# Fitting a nanobody to an ArsR-type domain

The surface this nanobody covers is mostly helical, formed by a stretch near the target's N-terminus and another farther along the chain. The target is an HTH arsR-type domain-containing protein from unclassified Bacillota, and the sequence may represent just one domain of it.

Target: MELEPWEYFAFRLLGNPARFQMLRALKQTPMTSREMAKNLELHLGAVSRDVSNMQDAGLLNIEFYNGCRRYSVNEQSLQILARHILDLCQESGET

Starting nanobody: QVQLVEYGGGSVQAGGYLRLSCVASGSSISTYSVGWYRQAPGKERELVASIFRSGFTNYADSVKGRFTISRDNAKNTVYLQMNSLKPEDTAVYYCAAFRFLGILETYWGQGTQVTVSS

Folding the sequences together gives this model.
Amino acid sequence: MELEPWEYFAFRLLGNPARFQMLRALKQTPMTSREMAKNLELHLGAVSRDVSNMQDAGLLNIEFYNGCRRYSVNEQSLQILARHILDLCQESGET
Amino acid sequence: QVQLVEYGGGSVQAGGYLRLSCVASGSSISTYSVGWYRQAPGKERELVASIFRSGFTNYADSVKGRFTISRDNAKNTVYLQMNSLKPEDTAVYYCAAFRFLGILETYWGQGTQVTVSS
């Protein structure tokens, strides 16, 4: 089964330690890019680019709070990606 | 919210080239990622190429090395340069703009016919 363009992009993004740690942090509490950069001791420019890409891939939800963007994990998207992986494990031979 | 119109379709001999344009109006294309899709008669619509806001691109294996997607936000336009065209590239080509705002939003153009004669 072919992936949607955003699903393919999401899988590529997840294969990075810093981005995965950002997702772990956002799982605990929504944050701005500045808060994430501070808490994870990462450069703000790199964090800002990463969250923009993860949003484009559907991995994050965004809300506006006090004129700032706060990010949280899009769990539905993660579940869809997980379903794709599980589908690979199912053989028809399962078939 | 965003409206898309495809231009540049037509008939060409195998080995030729065409450039498709996806011109956006109503909103800036800069807030969207864009995909080019195609649908041949009796077949399902398939992704040909995509370009994200970051510039990350992806191509179907069948067009890799021959097609190039690009965006020009100042002109509110996304392009598909199609080189070394083959009869199997014959299809209606659609552009789609997409982004995640709570849910996935997708907007489609009307499509433009590309016909490649052997």

All structures and outcomes here are a structural model's predictions, plausible but untested by experiment. Numbering runs sequentially along each chain, without an antibody numbering scheme. Mutations are always in the binder, and each mutant is built from and compared with the incumbent, the best design so far.

## CDR2 and the two helices

What happens when F52L in CDR2 is paired with L104F in CDR3?

Result: The pair is computed to be strongly unfavorable. In the incumbent, binder Phe52 rests against the target's Pro5, Trp6 and Phe9, while binder Leu104 meets the same tryptophan. The mutant cannot be placed reliably on the target. Removing one ring and adding another may spoil the fit around this hydrophobic patch, but either mutation could be responsible.

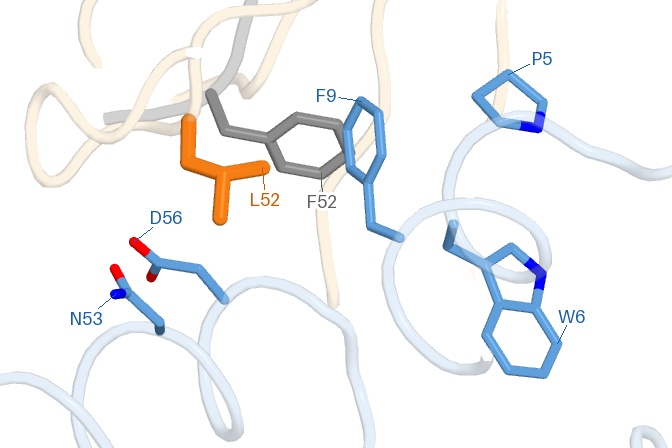
F52L beside target Pro5, Trp6 and Phe9, with the old side chain gray, the new one orange and target residues blue. Throughout, dashed lines are the polar contacts of just the one model drawn; only those that persist from model to model count as bonds in the text.

How does CDR2 respond to S54T with F56L?

Result: The computed effect is very unfavorable. Binder Ser54 starts with a hydrogen bond to target Asn53, and binder Phe56 lies across the target's Tyr8, Phe9 and Arg12. Threonine keeps a hydroxyl but adds a branch, and leucine lacks the flat face that suits aromatic and arginine neighbors. Either might explain why no dependable binding mode emerges.

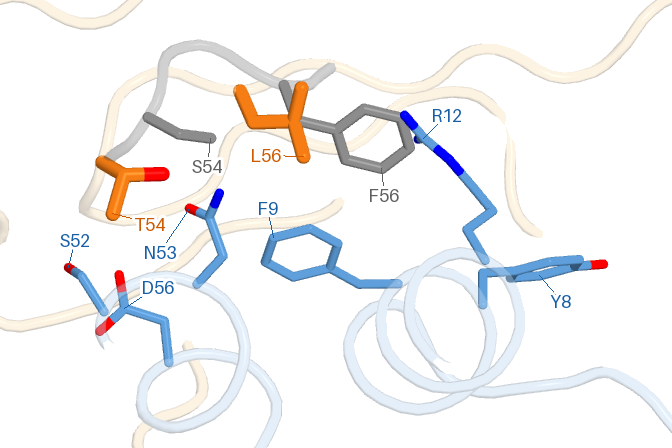
S54T and F56L with target Tyr8, Phe9, Arg12 and Asn53.

What do the adjacent mutations F52I and R53K do?

Result: They are computed to be highly unfavorable, and the mutant's placement is uncertain. Binder Arg53 normally hydrogen-bonds to target Ser52 and forms a salt bridge with target Asp56. Lysine retains the charge but may be unable to serve both partners as arginine's forked tip does. Isoleucine also removes the neighboring ring, so the cause remains open.

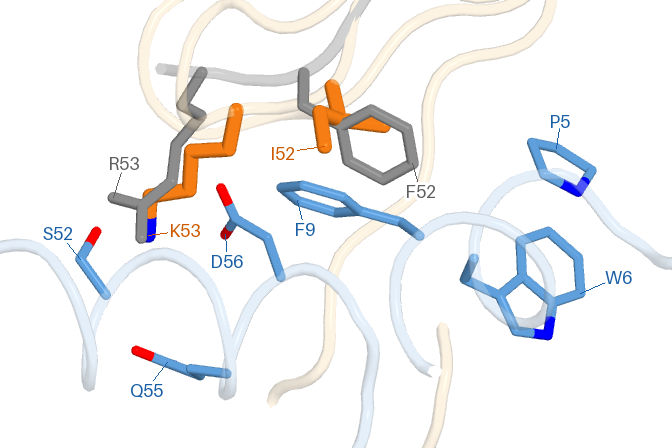
F52I and R53K overlaid on the incumbent's pose, near target Trp6, Phe9, Ser52 and Asp56.

And if R53K is accompanied by F52R?

Result: This too is computed to be strongly unfavorable, with no trustworthy arrangement of the complex. An arginine one position earlier apparently cannot stand in for binder Arg53. It also brings a charge to the spot facing the target's Pro5, Trp6 and Phe9, where burying it would probably be costly.

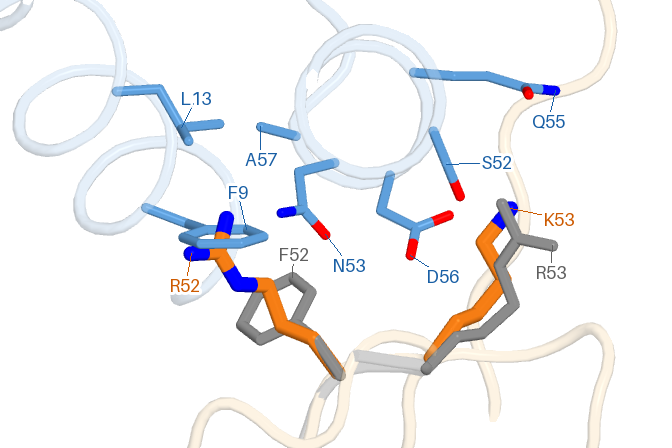
F52R and R53K overlaid on the incumbent's pose, near target Phe9, Ser52 and Asp56.

What follows from F52Q with R53A?

Result: The change is computed to be heavily unfavorable, and the model cannot settle on a docking. Alanine can make neither the salt bridge to target Asp56 nor the side-chain hydrogen bond to target Ser52. Glutamine simultaneously replaces a ring with a polar amide, so this mutant alone cannot separate the two effects.

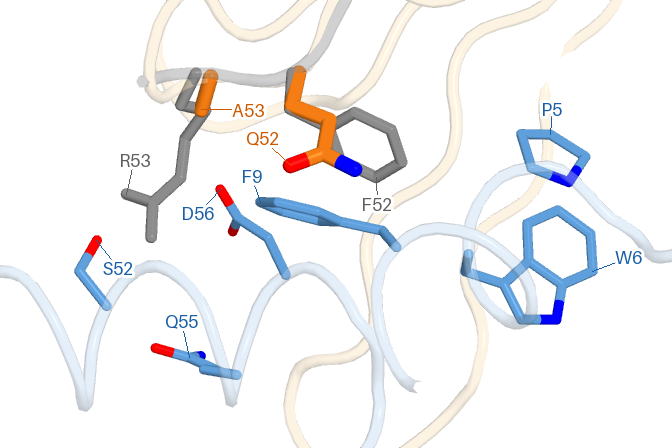
F52Q and R53A overlaid on the incumbent's pose, near target Pro5, Phe9, Ser52 and Asp56.

## Around the N-terminal helix

How does S33G in CDR1 fare alongside N58H in CDR2?

Result: The combination is computed to be favorable, and this mutant becomes the incumbent. Binder Ser33 only grazes target Asp56, and glycine makes no lasting contact. Binder His58 sits against target Tyr8, as the asparagine did. Its ring may suit the tyrosine better, though the contacts do not reveal which mutation helps.

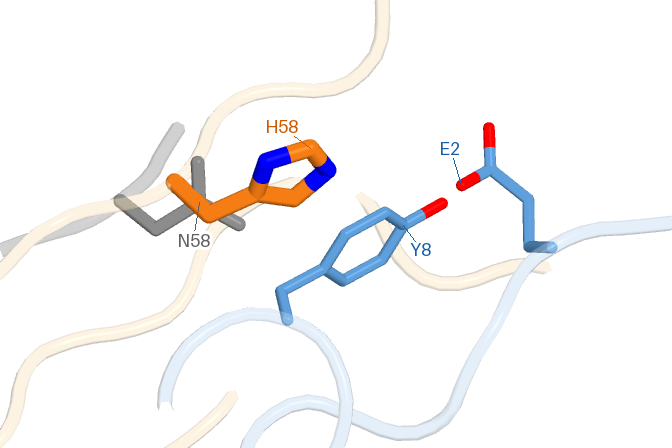
N58H with target Glu2 and Tyr8.

What comes of enlarging two rings, through F52Y in CDR2 and F98W in CDR3?

Result: A large unfavorable effect is computed. Binder Tyr52 hydrogen-bonds to the backbone of target Pro5 and keeps contact with Pro5 and Phe9, but loses the phenylalanine's contacts with target Trp6 and Asp56. Binder Trp98 covers target Pro5 and Trp6, as Phe98 did. Elsewhere, binder Tyr37 gains a hydrogen bond to target Glu4, while binder Arg53 loses its bond to target Ser52. The extra bulk may shift the interface at a cost the new bonds cannot repay.

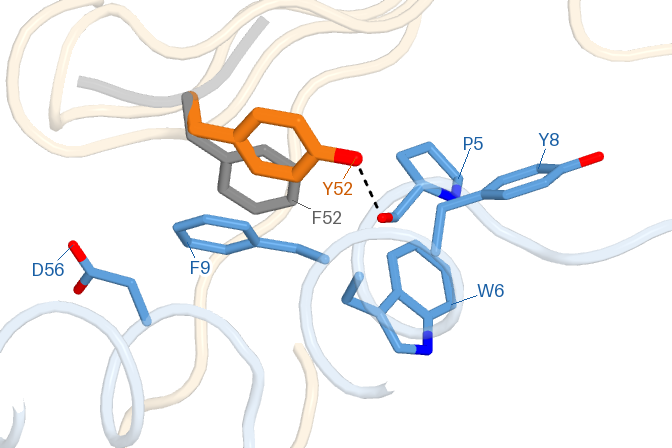
F52Y with target Pro5, Trp6, Phe9 and Asp56.

What is the effect of F56M in CDR2 with L104H in CDR3?

Result: Together they are computed to be very unfavorable. Binder Met56 still reaches target Phe9 and Arg12 but gives up Tyr8. Binder His104 stays against target Trp6 and adds a hydrogen bond to it. Contacts also disappear between binder Phe52 and target Asp56, and between binder Phe100 and target Ala57. Lost packing seems to outweigh the added polar interaction.

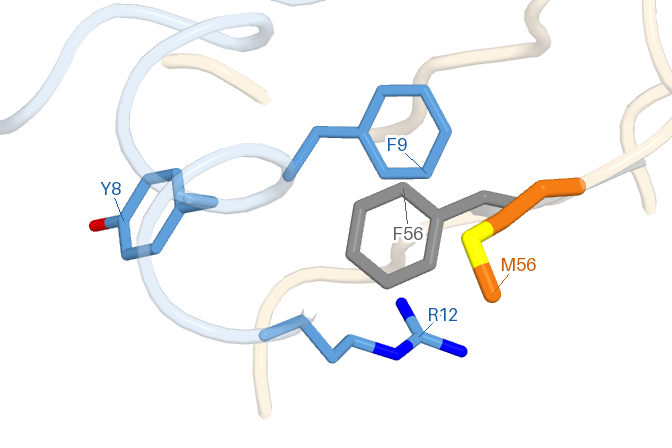
F56M with target Tyr8, Phe9 and Arg12.

How does F52Y behave when its partner is S50K, also in CDR2?

Result: The mutant is computed to be strongly unfavorable and has no well-defined position on the target. The binder's small Ser50 lies against target Pro5, where a long, charged lysine may not fit. Tyrosine at binder position 52 has now appeared in both this mutant and an earlier unfavorable one, so it may share the blame.

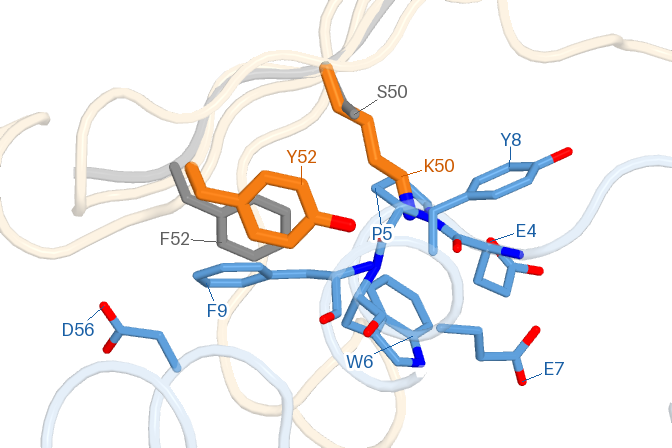
S50K and F52Y overlaid on the incumbent's pose, near target Glu4, Pro5, Trp6 and Phe9.

## The aromatic contacts of CDR2 and CDR3

What do F98H and F100L do to CDR3?

Result: Their joint effect is computed to be sharply unfavorable. Binder Phe98 covers target Pro5 and Trp6, and binder Phe100 spans from that tryptophan to target Ala57 and Gly58. A more polar histidine and a smaller leucine probably cover these surfaces less well, although the predicted complex is too uncertain to show how.

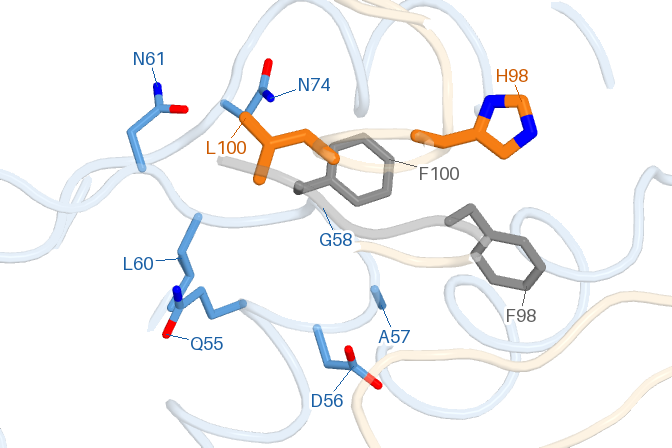
F98H and F100L with target Asp56, Ala57 and Gly58.

In CDR2, what happens with F52L and F56W?

Result: The outcome is computed to be highly unfavorable, without a reliable binding geometry. The two original binder rings share target Phe9, with Phe52 extending toward Pro5 and Trp6, and Phe56 toward Tyr8 and Arg12. Shrinking one and enlarging the other may break this complementary fit, even though both replacements are hydrophobic.

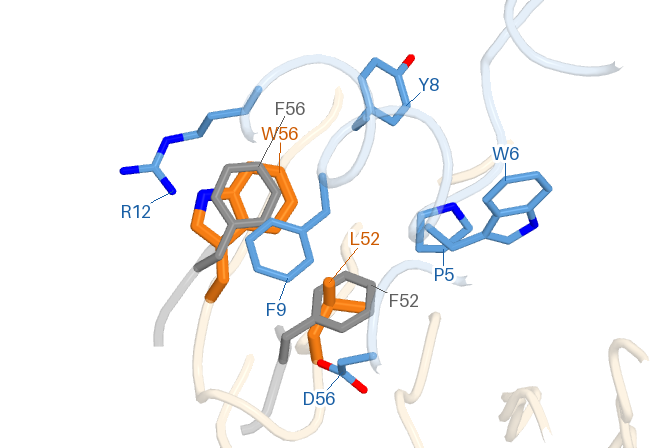
F52L and F56W with target Pro5, Trp6, Tyr8, Phe9 and Arg12.

What about F52V in CDR2 combined with F100L in CDR3?

Result: This is computed to be strongly unfavorable as well, and the docking is unresolved. Both binder phenylalanines touch target Trp6 in the incumbent. Smaller aliphatic side chains would probably leave gaps around it and shorten the reach toward target Asp56, Ala57 and Gly58.

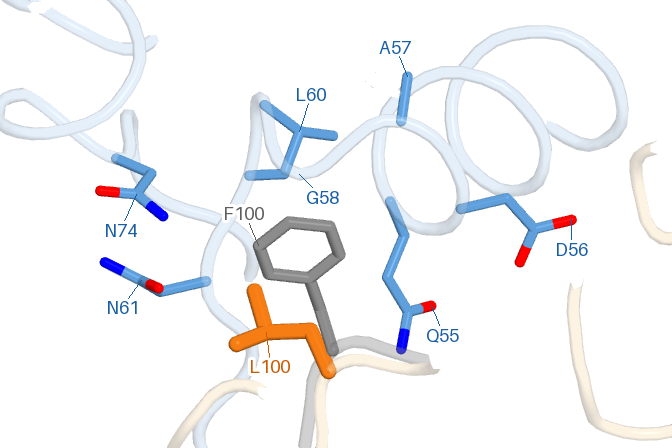
F100L overlaid on the incumbent's pose, near target Asp56, Ala57 and Gly58.

## The rim of the interface

How do S54D in CDR2 and I103L in CDR3 compare with the incumbent?

Result: They are computed to be very unfavorable, leaving no credible placement. By now binder Ser54 only brushes target Phe9 and Asn53, and binder Ile103 has no persistent target contact. Such light contacts do not explain so large an effect, though a partly buried aspartate or an altered loop shape is possible.

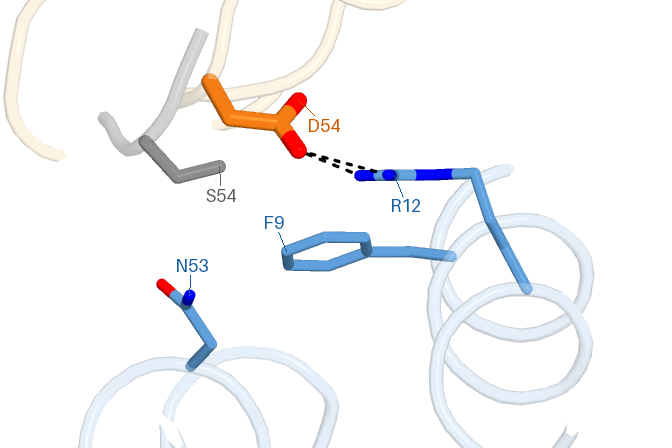
S54D with target Phe9, Arg12 and Asn53.

What results from L101T and G102N in CDR3?

Result: A favorable change is computed, and both mutations pass into the new incumbent. Binder Leu101 has no stable target contact, and threonine just skims target Leu60. Where binder Gly102 scarcely reached target Asn61, asparagine lies against it and hydrogen-bonds to the backbone of target Ile62. An amide suits the exposed backbone of a strand, making this a plausible source of the gain, but neither mutation is tested alone.

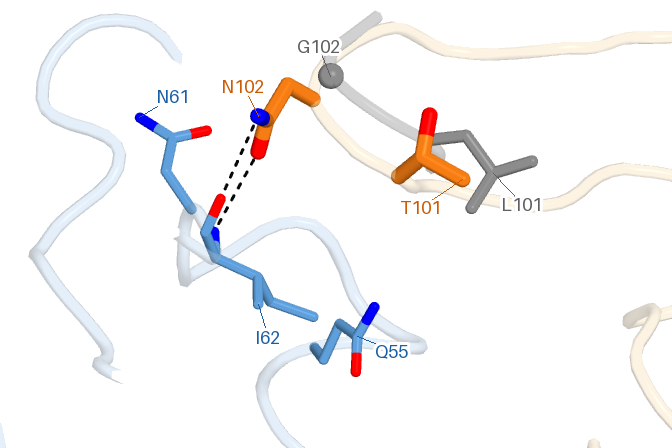
L101T and G102N with target Gln55, Asn61 and Ile62.

## The start of the N-terminal helix

What happens when F52Q in CDR2 joins L104V in CDR3?

Result: The pair is computed to be roughly neutral, so the incumbent stays. Binder Gln52 keeps contact with target Phe9 and hydrogen-bonds to the backbone of target Pro5, while giving up the ring's packing against Pro5, Trp6 and Asp56. Binder Val104 still meets target Trp6. Since glutamine is tolerated here, R53A becomes the likelier culprit in the earlier F52Q mutant, although the rest of the binder has changed since then.

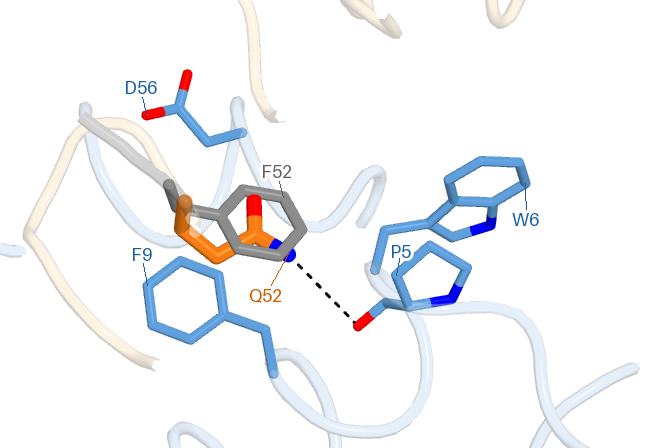
F52Q with target Pro5, Trp6, Phe9 and Asp56.

And when F52Q is paired with T106R in CDR3?

Result: This mutant is computed to be favorable and takes over as the incumbent, with both mutations. Binder Gln52 makes the same trade of packing for a backbone hydrogen bond. Binder Thr106 had no consistent target contact, whereas the long, positive arginine forms a salt bridge with target Glu4. Binder Arg53 loses some packing against target Asp56 but retains its salt bridge. The new charge pair probably helps, though the comparison with the previous mutant also involves binder position 104.

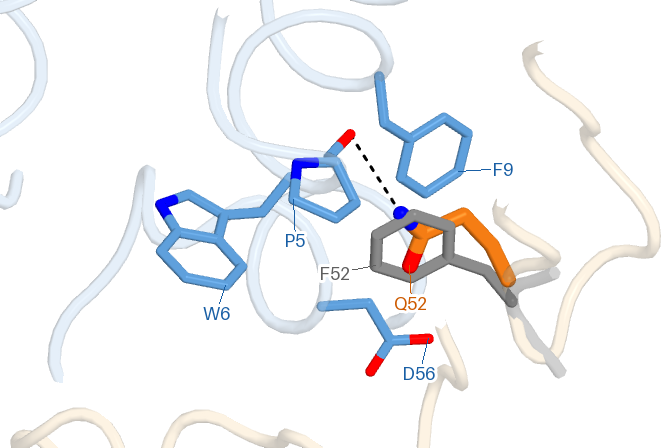
F52Q beside target Pro5, Trp6, Phe9 and Asp56.

What is the effect of F98P with N102Q, both in CDR3?

Result: It is computed to be strongly unfavorable, and the binder's position becomes uncertain. Proline removes the ring covering target Pro5 and Trp6 and constrains the binder's backbone. Glutamine keeps an amide, but its extra carbon may misalign the hydrogen bond to target Ile62. Either could account for the loss.

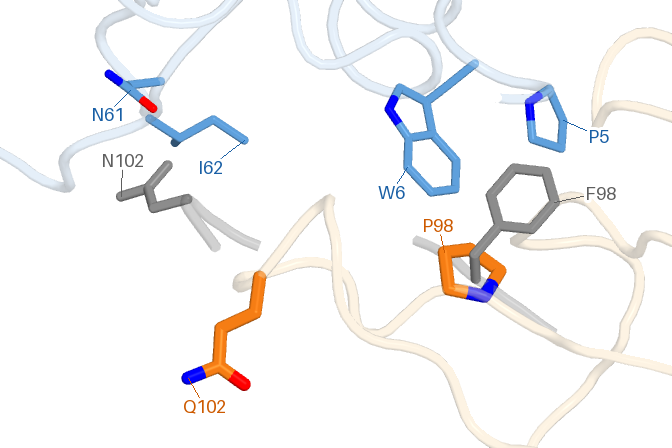
F98P and N102Q overlaid on the incumbent's pose, near target Pro5, Trp6, Asn61 and Ile62.

## The whole interface

The best design overall carries S33G, F52Q, N58H, L101T, G102N and T106R. It is computed to be far more favorable than the starting nanobody, and its interface is predicted with confidence.

Final nanobody: QVQLVEYGGGSVQAGGYLRLSCVASGSSISTYGVGWYRQAPGKERELVASIQRSGFTHYADSVKGRFTISRDNAKNTVYLQMNSLKPEDTAVYYCAAFRFTNILERYWGQGTQVTVSS

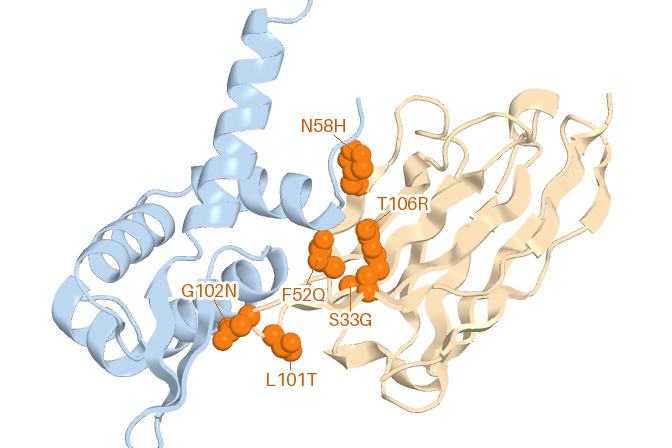
The final complex, with the target pale blue, the binder pale orange and the side chains that differ from the start as orange spheres.

The predictions favor close, mostly aromatic cover for the target's N-terminal helix. Binder Phe98, Phe100 and Leu104 surround target Trp6, with Phe100 also reaching target Ala57 and Gly58 and making a backbone hydrogen bond to Gln55. Binder Phe56 covers target Tyr8, Phe9 and Arg12, assisted at Tyr8 by binder His58 and framework Leu47. Binder position 50 appears best kept small beside target Pro5. Position 52 accommodates phenylalanine or glutamine, whereas every mutant with an aliphatic residue, tyrosine or arginine there is computed to be unfavorable.

Around this core, the predictions favor polar side chains of suitable reach: binder Arg53 for target Ser52 and Asp56, binder Asn102 for the backbone of target Ile62, and binder Arg106 for target Glu4. They argue against replacing Arg53, disturbing Ser54, resizing or replacing the rings at binder positions 56, 98 and 100, and giving up packing on the assumption that a new hydrogen bond will compensate. Because every mutant carries paired mutations, these preferences for individual positions remain inferences.